# Fitting a minibinder to a putative zinc-binding dehydrogenase

The site on this putative zinc-binding dehydrogenase posed a problem of mixed chemistry. Its helices presented leucine, isoleucine, methionine and aromatic rings alongside positively charged arginine and lysine. A binder had to cover the nonpolar surface while leaving the charged groups with either water or a polar partner.

Target sequence: MFLRIRHPQEQLAAVAPLLCAGITTYSPLRHWQAGPGKKVGVVGIGGLGHMGIKLAHAMGAHVVAFTTSESKREAAKALGADEVVNSRNADEMVAHVKSFDFILNTVAAPHNLDDFTTLLKRDGTITLVGAPATPHKSPEVFNLIMKRRAIAGFYDWRHSRNSGDARFFAPNMASWLI

Starting binder, 67 residues: MSFPEMLDKMAQNFFDNMIAEIEQHNKRGAGSADNERFMDRKERELDRFISMMFRLFAMYLEWARNQ

Co-folded model of the target and the binder:
Amino acid sequence: MFLRIRHPQEQLAAVAPLLCAGITTYSPLRHWQAGPGKKVGVVGIGGLGHMGIKLAHAMGAHVVAFTTSESKREAAKALGADEVVNSRNADEMVAHVKSFDFILNTVAAPHNLDDFTTLLKRDGTITLVGAPATPHKSPEVFNLIMKRRAIAGFYDWRHSRNSGDARFFAPNMASWLI
Amino acid sequence: MSFPEMLDKMAQNFFDNMIAEIEQHNKRGAGSADNERFMDRKERELDRFISMMFRLFAMYLEWARNQ
Repeated sequence: MFLRIRHPQEQLAAVAPLLCAGITTYSPLRHWQAGPGKKVGVVGIGGLGHMGIKLAHAMGAHVVAFTTSESKREAAKALGADEVVNSRNADEMVAHVKSFDFILNTVAAPHNLDDFTTLLKRDGTITLVGAPATPHKSPEVFNLIMKRRAIAGFYDWRHSRNSGDARFFAPNMASWLI
Repeated sequence: MSFPEMLDKMAQNFFDNMIAEIEQHNKRGAGSADNERFMDRKERELDRFISMMFRLFAMYLEWARNQ
């Protein structure tokens, strides 16, 4: 085992970022059934977010991209977002309350999860695929229980286990990390 | 083109093709059973591609150690 330093996908992300982005975004979108008739949010327009937007659009969802940067609106639309929301704009956020089936959150920095959980419709899920250096503040329980909303995490370990030998990655990856 | 750049180009081509196929499939309005079979096939293709890419990456690491 690579020690993985824990996360073989982190090392791959340094070498092949598009491969990492595709792996990390496709499976949650498929698992939570992004597709026609679904409203899907993608939080962040970095490498993971850009792939998430393209895949969710291809799957036929109504895609809303969230960014803190006004300059990214046109790029998000070009990727296939149907709408773009500045997450620092309270009026834009309020327009989307209680409406999402699924939100893919790609942001790897601490932020207030309550801003997004309140956008989920009943039984909606937000899935976190970005890992911040410090923990998020705990979400407000009331926002979850009143609508049966879910906060989930996703990390695709399949290929570290499905390669048939996790030890294969541990020794060789350590020698590569210099 | 470096080997890491080649891997990322291969991934770009793979995901561009997969995105186009999913989009075209959705335009046909397939029934739910047909859609599930289609998406299962795409998942298997993705798994095979990822496995191949990890094997190529392992070969690169072995080559790099010997330089």

The starting design laid two helices against the site. A script chose single edits, each made on the running best, which at first was the starting design. All structures here, and every gain, loss or tie in binding, were computed rather than measured.

1. The M53->R variant was built from the starting design and was predicted to be the weaker binder. M53, on the binder's second helix, had rested against target L19. The variant could not be placed reliably on the target, so its contacts were unknown, but burying a charge beside a leucine would plausibly be costly.

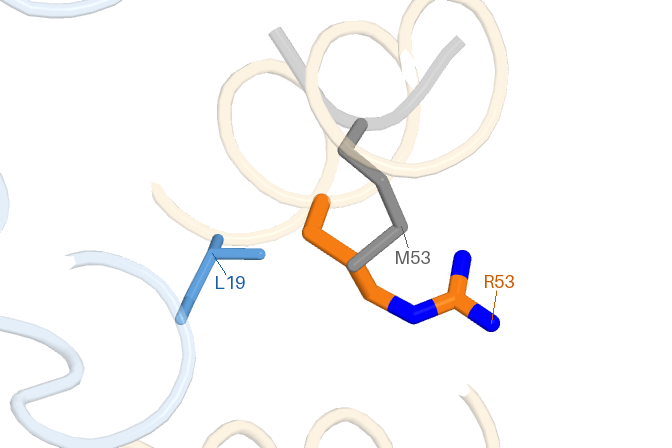
M53->R beside target L19, with the old side chain in gray, the new one in orange and the target in blue. Each close-up shows one of several predicted models, with close polar atoms joined by dashes; the text counts only contacts that most of the models share.

2. M39->Y greatly improved predicted binding and was carried forward. On the second helix, methionine had touched target Y26 and R30, whereas tyrosine touched only R30. The binder shifted, bringing its A11 against target L18 and its L46 and I50 against target R158. Binder E36 and D40 lost salt bridges to R30, and binder D8 lost a hydrogen bond to the target L19 backbone. Aromatic rings pair well with arginine, though the repositioning may have mattered as much.

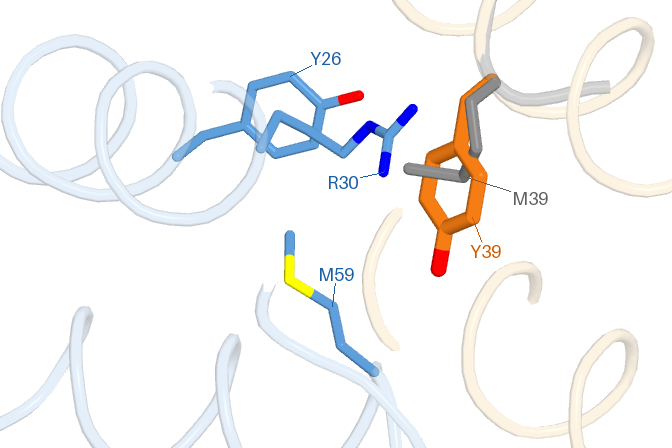
M39->Y with target Y26, R30 and M59.

3. The I22->F variant was predicted to engage the target less strongly than the running best did. This first-helix position kept its contacts with target A58 and M59 and added Y26, while the binder's own A58 reached target F168. Those gains did not explain the decline, although the ring may have fitted awkwardly.

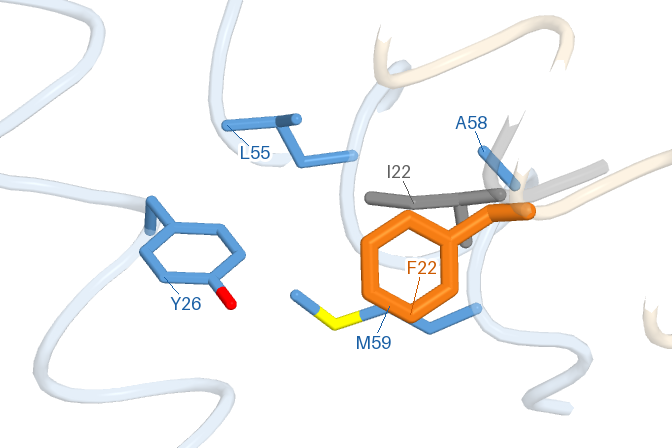
I22->F among target Y26, L55, A58 and M59.

4. The F57->M variant was modelled as a better binder and became the running best. On the second helix, both side chains met target L12 and V15, but methionine exchanged Q11 for A16 and F168. The binder shifted too: its P4 moved from target V15 to Q11 and L12, its F15 gained target L18, and its D8 left target A16 and P17. A flexible chain probably followed this nonpolar surface better than a rigid ring.

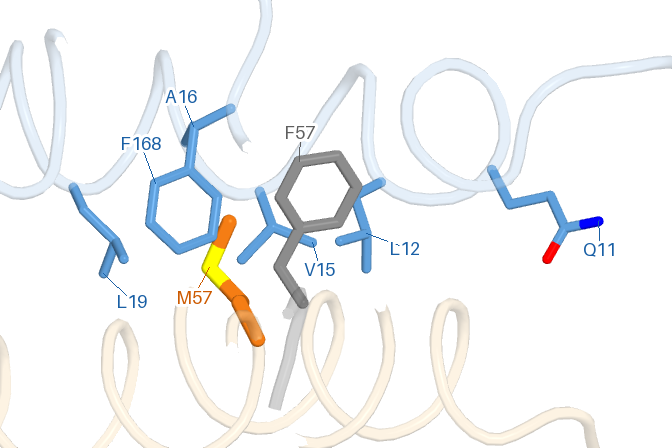
F57->M with target Q11, L12, V15, A16 and F168.

5. Once D47->Y was made, the predicted interaction stayed about level with the running best, which was retained. The second-helix aspartate had formed a salt bridge with target R158 while sitting near negatively charged D156. Tyrosine hydrogen-bonded to both and added contact with target I23, though binder L61 left target F168. Relief from repulsion may have offset the lost attraction.

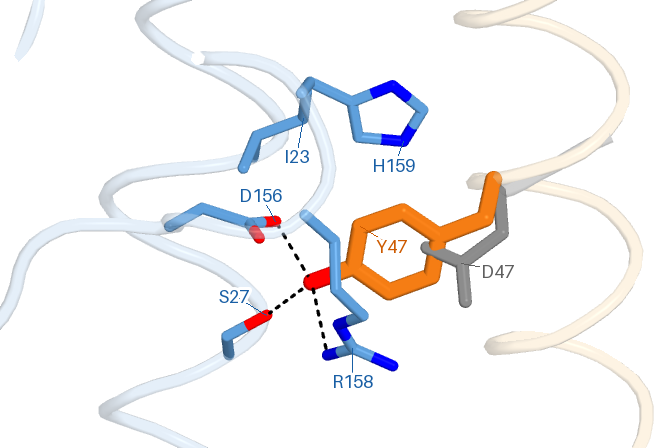
D47->Y with target I23, D156, R158 and H159.

6. Carrying I50->F, the binder formed a weaker computed interaction than the running best. The ring kept this second-helix position against target I23 and H159 and also reached L19. However, binder Y39 lost contacts it had acquired by then, a backbone hydrogen bond to target Y26 and packing against M59, and binder E43 also left Y26. The extra bulk may have unseated that stretch of helix.

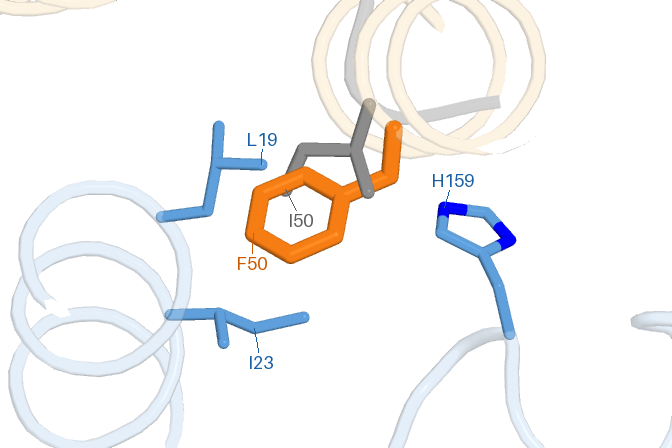
I50->F beside target L19, I23 and H159.

7. The D47->E variant, built from the running best, was predicted to be neither clearly stronger nor weaker, and was set aside. Glutamate preserved the salt bridge to target R158, but no longer lay close to D156 or against H159. Those small differences apparently counted for little.

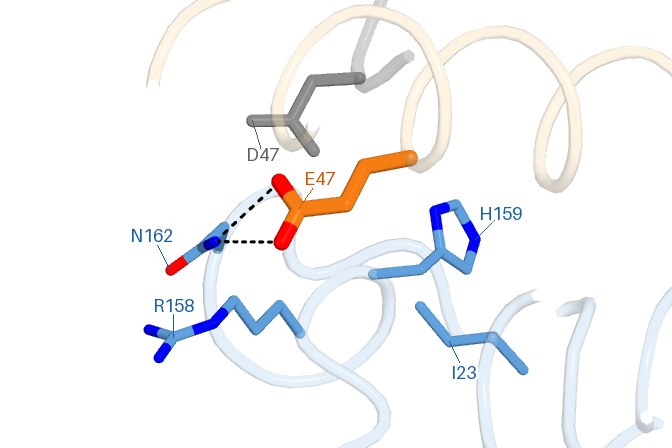
D47->E with target I23, R158, H159 and N162.

8. N26->V improved predicted binding and was kept. On the first helix, asparagine had hydrogen-bonded to the backbone of target A58 and M59. Valine gave up those bonds but stayed against M59, and binder F54 gained contact with target A16. Interface hydrogen bonds must repay the cost of shedding water, so a compact nonpolar group may have been the better bargain.

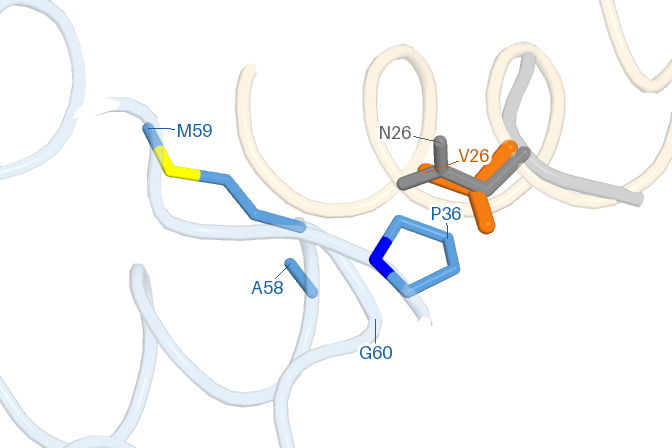
N26->V near target P36, A58, M59 and G60.

9. The E43->Y variant was expected to engage the target about as strongly as the running best did, and was not adopted. The second-helix glutamate had a salt bridge to target R158 and a hydrogen bond to S27. Tyrosine instead hydrogen-bonded to R158 and leaned on it and I23, while keeping contact with target Y26. Added packing seemingly compensated for the missing charge.

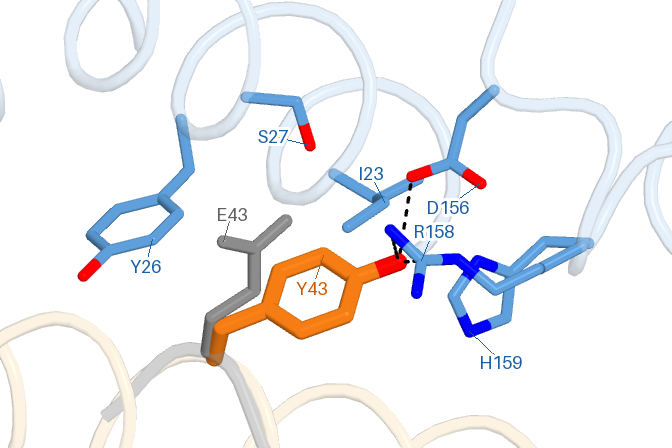
E43->Y with target I23, Y26, S27 and R158.

10. The S51->E variant was, by prediction, about as good a binder as the running best, so serine stayed. Either side chain at this second-helix position only grazed target H159, probably leaving the new charge little to act on.

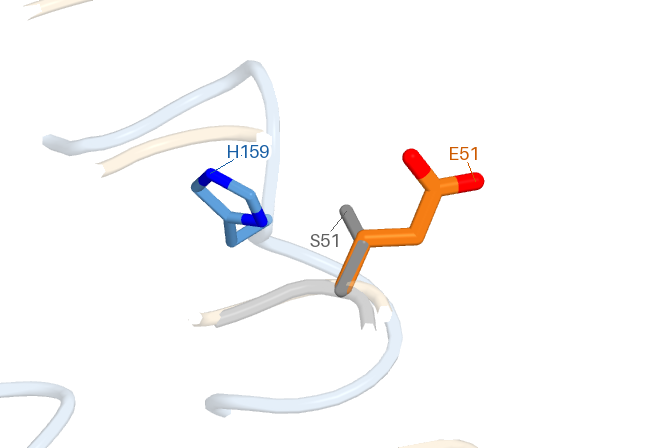
S51->E next to target H159.

11. Once A11->L was made, the modelled interaction was undermined. The first-helix alanine had only brushed target V15, L18 and L19, and leucine pressed against them. Meanwhile binder F15 lost target L18 and L19, and binder F54 lost target A16. Filling this space appeared to displace more useful packing.

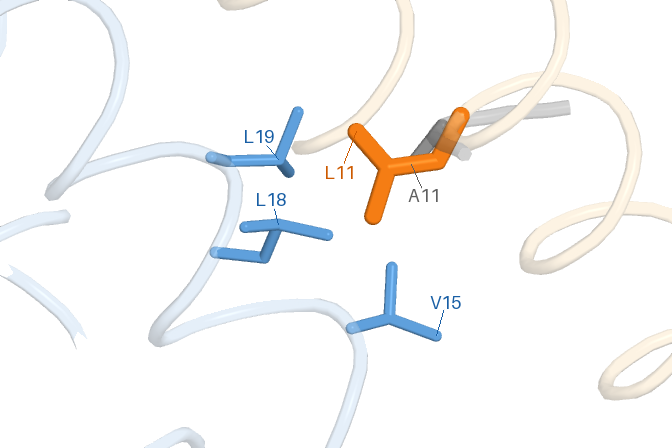
A11->L facing target V15, L18 and L19.

12. Carrying D8->L, the binder roughly matched the running best in predicted strength, and the edit was dropped. By this stage the first-helix aspartate made only glancing contact with target A14 and V15. Leucine settled against both, but that patch apparently offered little reward.

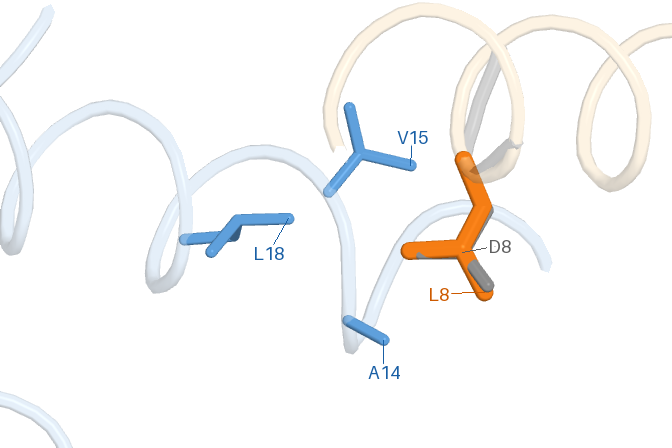
D8->L beside target A14, V15 and L18.

13. Built from the running best, the L46->F variant came out as the weaker binder in the prediction. On the second helix, leucine had contacted target I23 and Y26, while phenylalanine met G22, I23 and H159. Binder F54 and M57 gained contacts, but binder M18 and Y39 both lost hold of target Y26. Uncovering that tyrosine likely outweighed the gains.

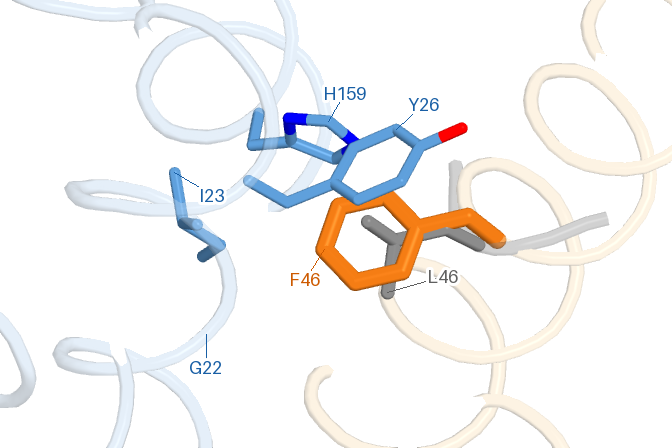
L46->F among target G22, I23, Y26 and H159.

14. L7->R weakened predicted binding. The first-helix leucine had scarcely reached target L12 and V15, and arginine made a hydrogen bond to the V15 backbone. The binder shifted, separating its P4 from target Q11 and L12 and its F54 from target A16. The new bond probably could not pay for that disruption.

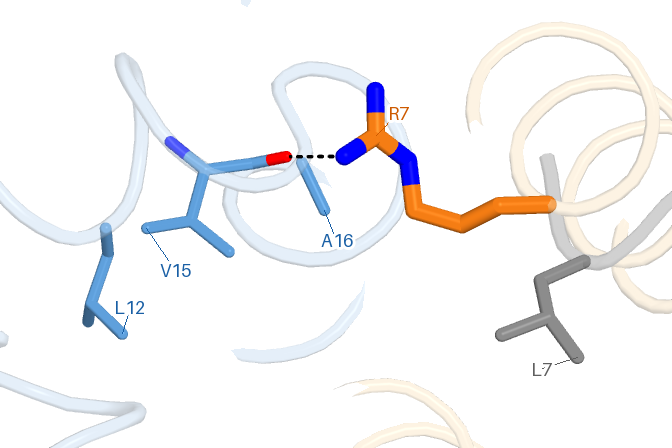
L7->R near target L12, V15 and A16.

15. The E36->R variant was computed to engage the target about as strongly as the running best did, and was not kept. Binder E36, on the second helix, had regained its salt bridge to target R30, whereas arginine found no lasting partner. That suggested the bridge was worth little, as is common for ion pairs exposed to water.

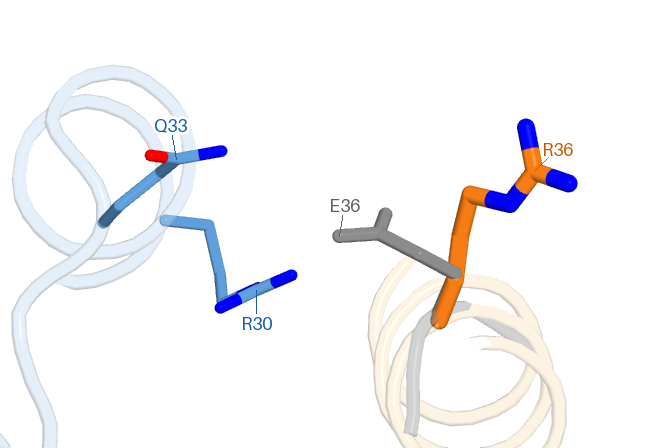
E36->R with target R30 and Q33.

The best design overall combined M39->Y, F57->M and N26->V, and was predicted to bind far better than the start.

Final sequence: MSFPEMLDKMAQNFFDNMIAEIEQHVKRGAGSADNERFYDRKERELDRFISMMFRLMAMYLEWARNQ

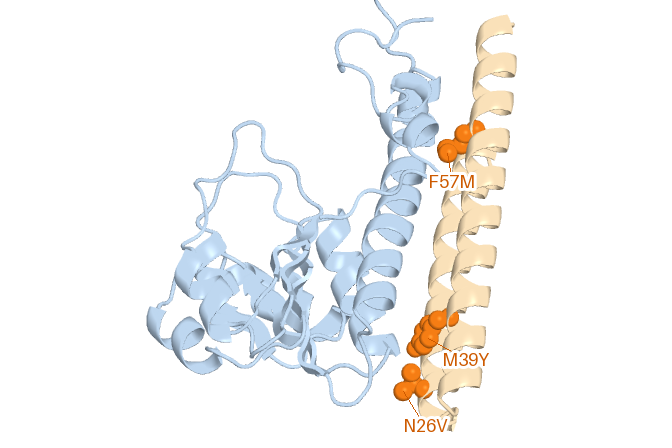
The final complex, with the target in pale blue, the binder in pale orange and the side chains changed from the start as orange spheres.

For this target, the predictions favored a closely fitted nonpolar core. Binder F15, F49, I50, M53 and F54 gathered around target L19, while binder M18, Y39, E43 and L46 covered target Y26. Binder P4, M57, Y60 and L61 enclosed target L12. Tyrosine at binder position 39 gave the largest predicted gain, and flexible methionine at 57 and compact valine at 26 also helped. Polar binder positions 8, 36, 43, 47 and 51 tolerated the replacements tried, though every variant at 43 and 47 kept a polar link to target R158.

The predictions also favored keeping alanine at binder position 11, isoleucine at 22 and 50, and leucine at 46. They argued against arginine at 7 or 53, where it would face nonpolar surface, and against larger side chains that won contacts at their neighbors' expense.